Target, translation initiation factor IF-1: MPKSDVIEVEAIVKAALPNAMFRLEIETGQRKHEIIGHISGKMRRNYIRITPGDKVLVQLSPYDLTKGRIVFRQR

Starting design, a 78-residue minibinder: MTEADRELVRRLVAVARRAGMKTPDELQAALEEGMREGRTPLEKFFLAHETITELASSDEALRRRLLRMLYEWYKANQ

The site combined a hydrophobic patch on the target's strands (Ile7, Val9, Ile26, Leu60) with nearby residues including Thr28, Arg31, His33, Pro62 and Leu65. The binder met it mainly with helices 3 and 4. All structures and binding effects here were computed, not measured, and may be mistaken.

Each candidate was built on the best design so far, called the reference, and compared with it.

## Candidate 1

Y74E/K75S was predicted to reduce affinity sharply. The binder's Tyr74 and Lys75 had both rested on the target's Ile7, and Lys75 also hydrogen-bonded to the backbone of Asp5. No reliable pose emerged, perhaps because glutamate and serine make poor cover for a hydrophobic side chain.

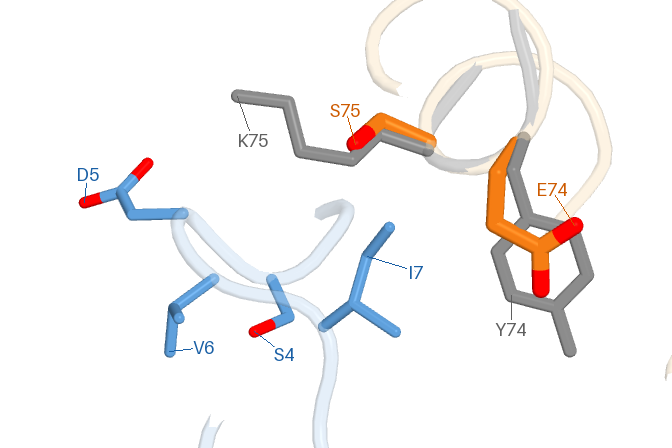
Y74E/K75S overlaid on the reference pose near target Asp5 and Ile7, with old side chains gray, new ones orange and target residues blue. Only one of the repeated predictions is pictured each time, with dashes for its possible hydrogen bonds; a bond that most other predictions lack is treated as absent in the text.

## Candidate 2

R68K/K75Q was predicted to bind more loosely than the reference. The binder's Arg68 had packed against target Pro62, whereas lysine only grazed Tyr63. Gln75 merely brushed the target from Ser4 to Ile7, losing the backbone hydrogen bond, so both substitutions appeared to weaken helix 4's modelled hold.

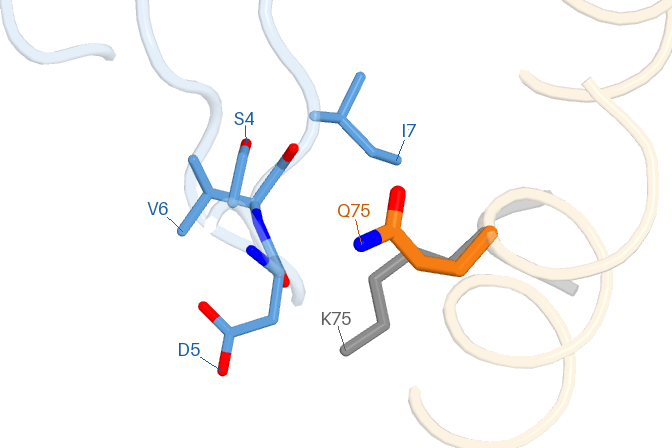
K75Q beside target Ser4, Asp5, Val6 and Ile7.

## Candidate 3

With E43D/F46W, the binder was expected to fall far short of the reference. Its Glu43 had lain against target Thr28, and Phe46 against Ile26, Thr28 and His33. The model found no convincing complex. Aspartate may have been too short, or tryptophan too bulky.

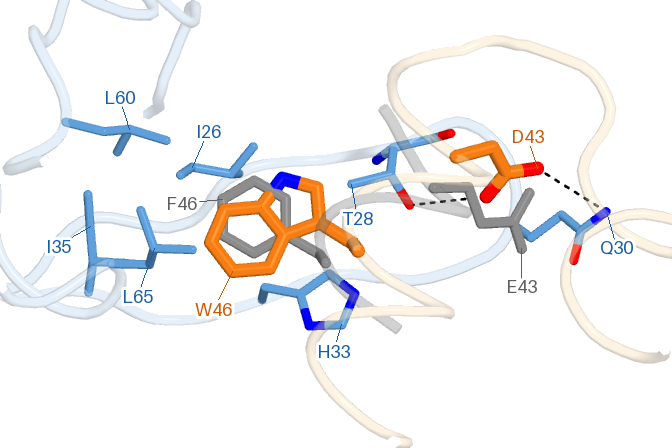
E43D/F46W near target Ile26, Thr28 and His33.

## Candidate 4

H49F/Y71H came out as roughly affinity-preserving in the prediction. The binder's Phe49 extended histidine's contact with target Leu65 to Tyr63 and Asp64. His71 kept Ile7 and Pro62 and reached Asp5, but lost tyrosine's backbone hydrogen bonds and its packing on Leu60 and Leu65. Gains and losses may have cancelled.

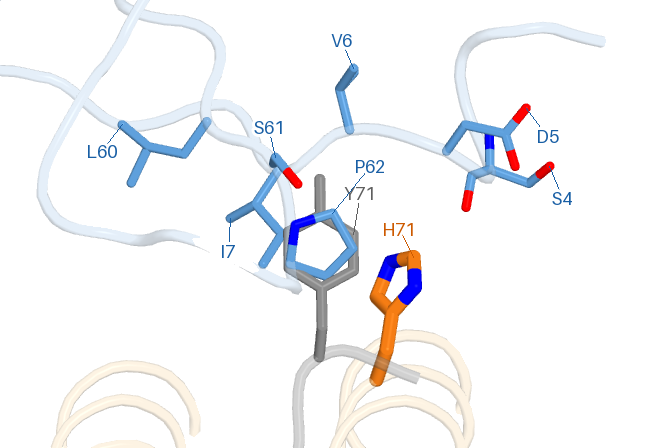
Y71H among target Asp5, Ile7, Leu60 and Pro62.

## Candidate 5

L42Y/A76P brought a steep decline in predicted binding. The binder's Leu42 had fitted against target Val9 and Thr28, while Ala76 had no lasting contact. The pose became uncertain: tyrosine could have crowded the site, or proline could have disrupted helix 4.

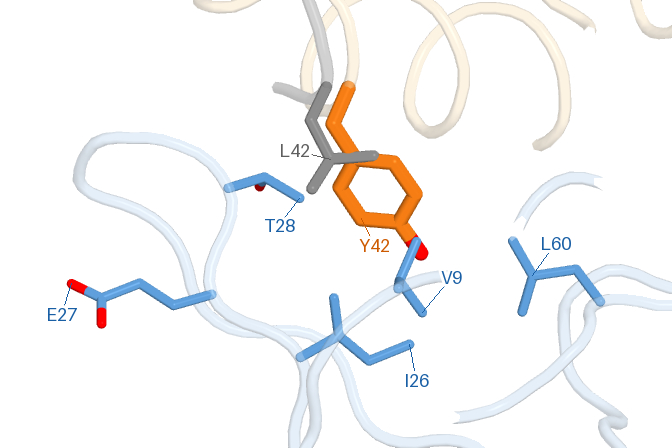
L42Y near target Val9, Ile26 and Thr28.

## Candidate 6

F46Q/Y74H was modelled as a much weaker binder than the reference. Both mutations put more polar groups where binder rings had covered hydrophobic target residues, Ile26 for Phe46 and Ile7 for Tyr74. That may explain why no dependable pose was found.

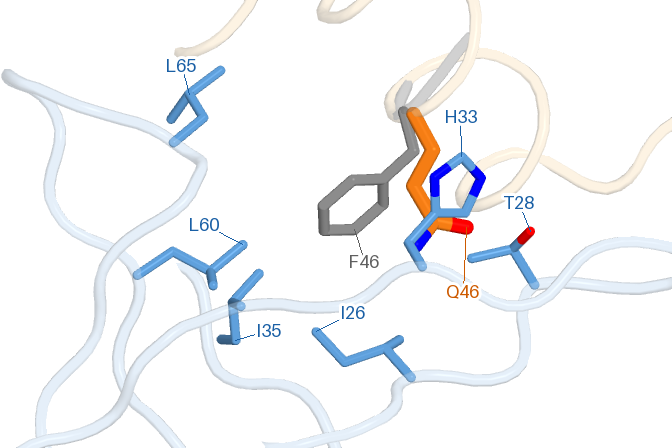
F46Q superimposed on the reference pose, near target Ile26, Thr28 and His33.

## Candidate 7

F45Y/R63A was predicted to enhance affinity greatly. The binder's Phe45 had packed on target Ile7, Leu60 and Leu65. Tyrosine kept Ile7 and Leu65 and added a hydrogen bond to the backbone of Pro62, plausibly through its hydroxyl. The binder's His49 also bonded to that backbone, its Leu67 met target Tyr63, and its Tyr71 moved its hydrogen bonds to the backbone of target Ser4 and Val6.

Binder position 63 had no steady contact either way, making Tyr45 the likelier cause, though it was not tested alone. Both mutations were carried forward in the new reference.

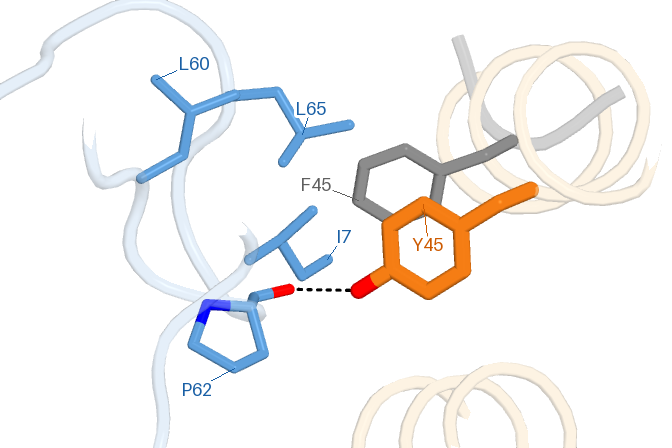
F45Y among target Ile7, Leu60, Pro62 and Leu65.

## Candidate 8

Y45A/Y74F was computed to bind far more loosely. The binder's Phe74 still packed on target Ile7, as tyrosine had. Ala45, however, scarcely reached Leu65 and lost both Ile7 and the Pro62 hydrogen bond, which pointed to the missing ring as the main problem.

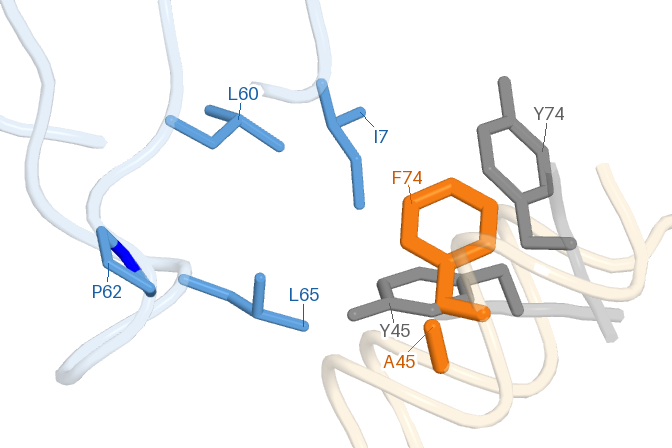
Y45A/Y74F near target Ile7, Pro62 and Leu65.

## Candidate 9

Y45W/Y71H was expected to trail the reference by a wide margin. The binder's Trp45 covered target Ile7, Leu60 and Leu65 but made no hydrogen bond to Pro62. His71 kept its packing while trading backbone bonds to Ser4 and Val6 for one to Asp5. Ring packing alone seemed insufficient here.

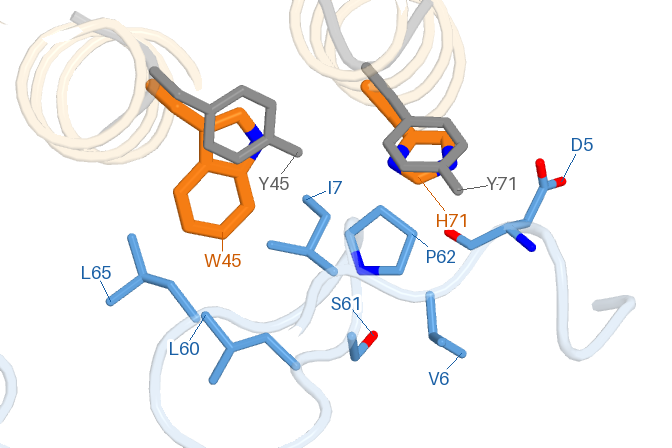
Y45W/Y71H beside target Asp5, Ile7, Pro62 and Leu65.

## Candidate 10

F46I/R68Y was modelled as about affinity-neutral. The binder's Ile46 held target Thr28 and His33 but lost Ile26 and Leu65, and Tyr68 replaced a salt bridge to Asp5 with packing on Tyr63. That packing may have compensated. Binder Tyr45 also lost its bond to target Pro62, so that bond was apparently not indispensable.

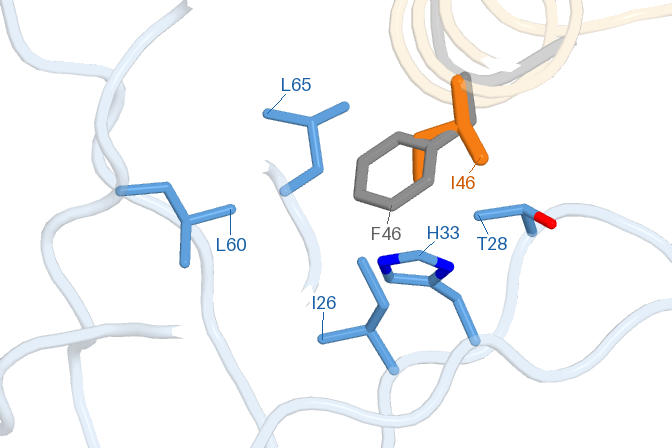
F46I near target Ile26, Thr28, His33 and Leu65.

## Candidate 11

Y71V/E72S led to a decline in computed binding. The binder's Val71 still touched target Asp5 and Pro62, but lost Ile7 and the backbone hydrogen bonds, as might be expected of a short side chain without a polar tip. Binder position 72 had no steady contact before or after.

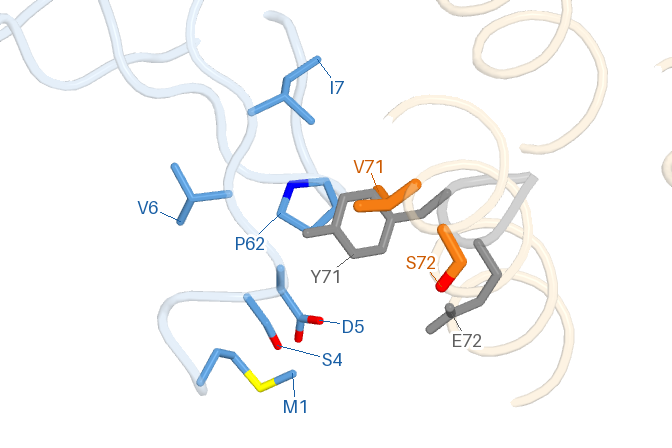
Y71V/E72S near target Asp5, Val6, Ile7 and Pro62.

## Candidate 12

Versus the reference, F46H/Y71Q was expected to be far weaker. The binder's Phe46 had spanned target Ile26, Thr28, His33 and Leu65, and Tyr71 had lain across Asp5, Ile7 and Pro62. No trustworthy pose remained, possibly because both replacements offered less nonpolar surface.

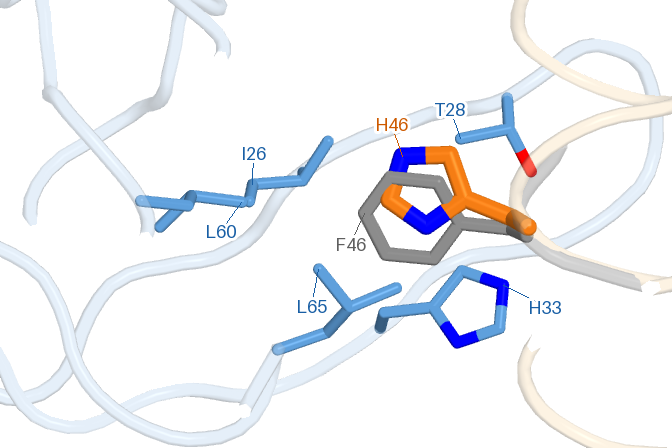
F46H placed on the reference pose, near target Ile26, His33 and Leu65.

## Candidate 13

E43R/E72K was predicted to cut affinity substantially. The binder's Glu43 had packed on target Thr28, while Glu72 had no regular partner. The model could not settle on a pose. One possibility is that the new Arg43 was repelled by Arg31 in the same target loop.

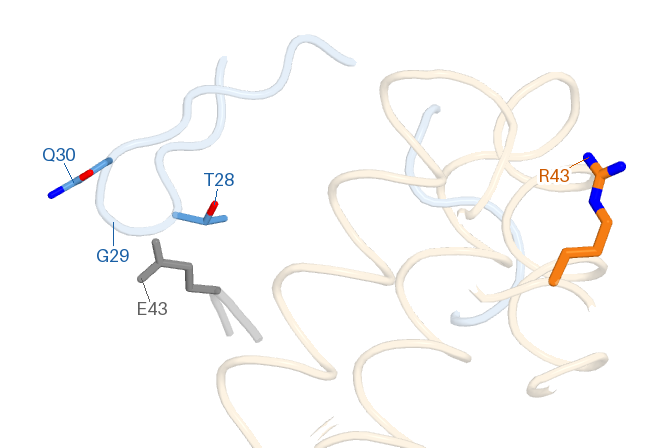
E43R overlaid on the reference pose beside target Thr28, Gly29 and Gln30.

## Candidate 14

F46M/Y71H was computed to be a much looser binder. Its Met46 kept target Ile26, His33 and Leu65 but lost Thr28. His71 again bonded to the Asp5 backbone instead of Ser4 and Val6, and binder Tyr45 lost its bond to target Pro62. Histidine had been tolerated in candidate 4, so its effect may depend on its neighbours.

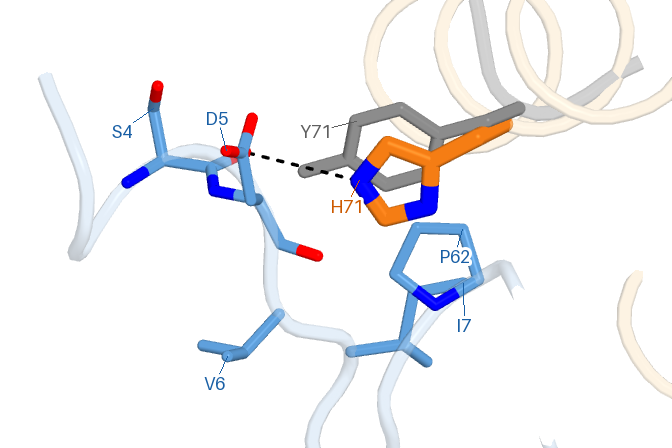
Y71H beside target Ser4, Asp5, Val6, Ile7 and Pro62.

## Candidate 15

With Q28E/E33R, the binder was expected to surpass the reference. Neither helix 2 position held a steady target contact before or after, but other binder residues gained some. Glu37 formed a salt bridge with target Arg31, Arg39 packed on Gln30, and Thr40 bonded to the backbone of Thr28. The effect was presumably indirect, and the contacts did not reveal how it arose. This became the reference, keeping F45Y/R63A.

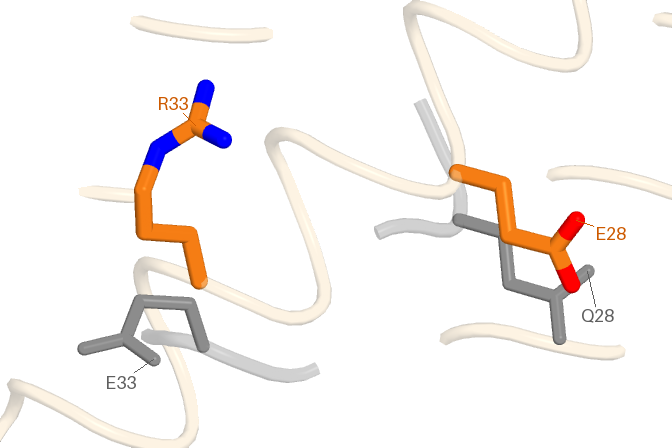
Q28E/E33R, with no target residue close enough to be drawn.

## Candidate 16

F46P/R68A was modelled as strongly affinity-lowering. The binder's Phe46 had packed on target Thr28, His33, Leu60 and Leu65, while Arg68 paired with Asp5 and leaned on Tyr63. No credible pose survived. Besides removing a ring, proline may have distorted helix 3.

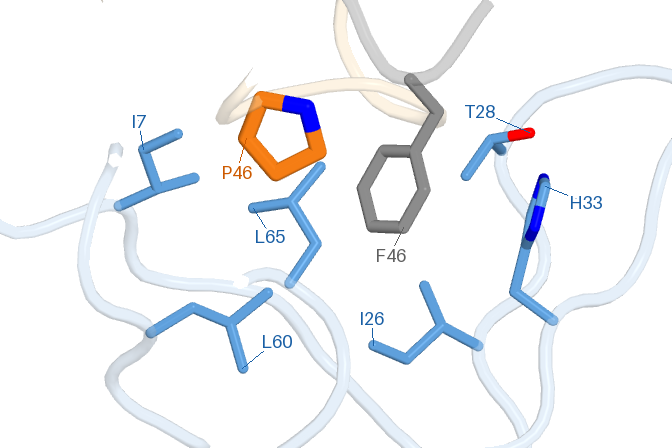
F46P superimposed on the reference pose, near target Thr28, His33, Leu60 and Leu65.

## Candidate 17

E50I/L67V produced a drop in predicted binding. The binder's Glu50 no longer had a steady contact in this reference, and isoleucine only skimmed target His33. Val67 packed on target Tyr63 as leucine had. The contacts explained little, though both β-branched replacements are less favorable in helices.

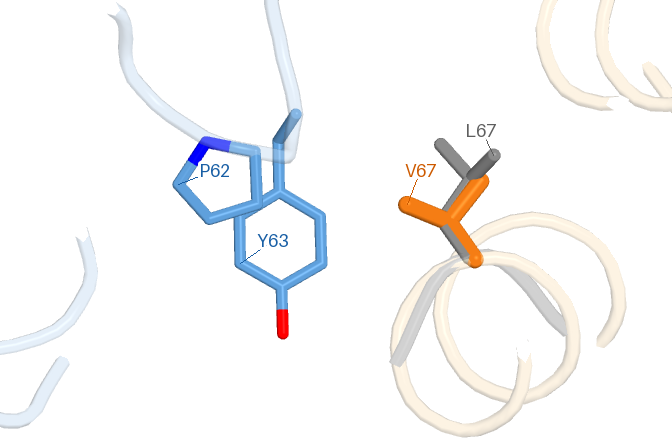
L67V next to target Pro62 and Tyr63.

## Candidate 18

E26D/Q78R was predicted to be about as good a binder as the reference. Neither binder position, one in helix 2 and one at the C-terminus, engaged the target before or after. The salt bridge from binder Arg68 to target Asp5 disappeared at no evident cost.

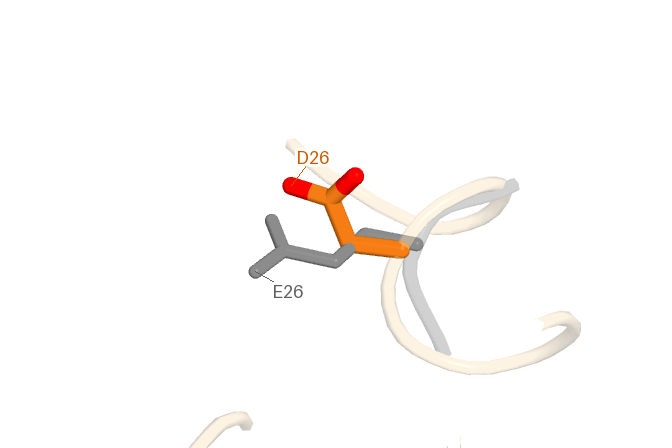
E26D, with no target residue near enough to be shown.

## Candidate 19

E43T/Y71F was predicted to reduce affinity. The binder's Glu43 had gripped the target loop from Thr28 to Arg31 through packing, hydrogen bonds and a salt bridge to Arg31. Threonine managed only a bond to the Thr28 backbone and packing on Gln30. Phe71 preserved tyrosine's packing but, lacking the hydroxyl, lost the bond to the target's Val6 backbone. Either loss could have mattered.

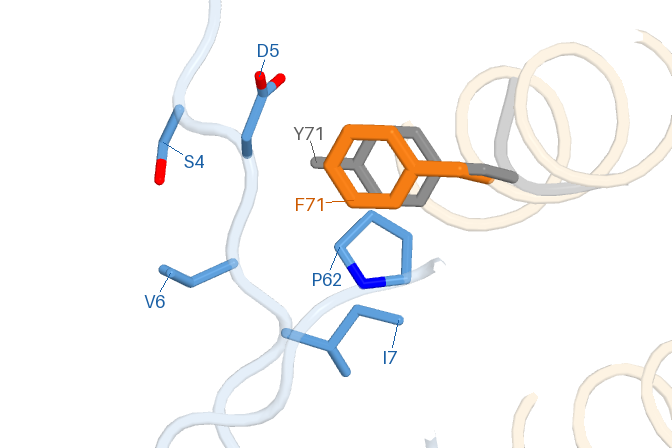
Y71F beside target Asp5, Val6, Ile7 and Pro62.

## What the target wants

The best design was candidate 15, carrying Q28E/E33R/F45Y/R63A. It had a confidently modelled interface and was predicted to bind far better than the starting design.

Final sequence: MTEADRELVRRLVAVARRAGMKTPDELEAALERGMREGRTPLEKYFLAHETITELASSDEALARRLLRMLYEWYKANQ

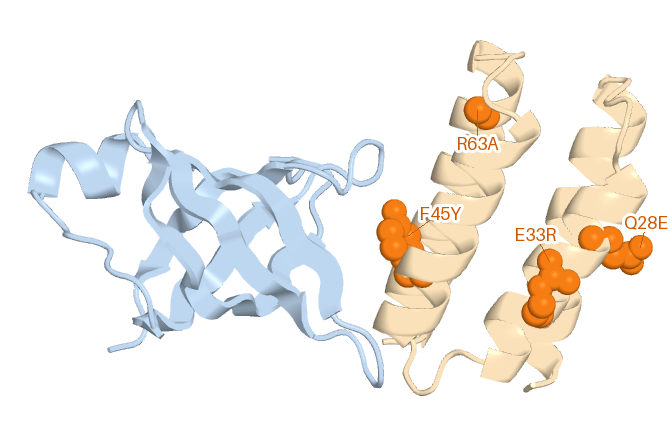
The final complex, with the target pale blue, the binder pale orange and side chains that differ from the start as orange spheres.

The predictions favored a hydrophobic centre with polar anchors at its edges, though paired mutations left individual contributions uncertain. On helix 3, they favored tyrosine at binder position 45, covering target Ile7 and Leu65 while reaching the Pro62 backbone. Position 46 suited phenylalanine against the target's Thr28, His33, Leu60 and Leu65, with isoleucine tolerated in one pairing. Leu42 covered target Val9, and Glu43 supplied length and negative charge for the target's Arg31 loop, joined by Glu37 from helix 2.

On helix 4, the predictions favored Tyr71, which combined packing on target Ile7 and Pro62 with a backbone hydrogen bond. The best design also kept a ring at binder position 74 against target Ile7, and Leu67 against target Tyr63.

The changes to avoid, by these predictions, were proline in the contacting helices, polar side chains at binder positions 46 and 74, tryptophan at 45 or 46, small residues at 45 or 71, and shortening Glu43 or reversing its charge.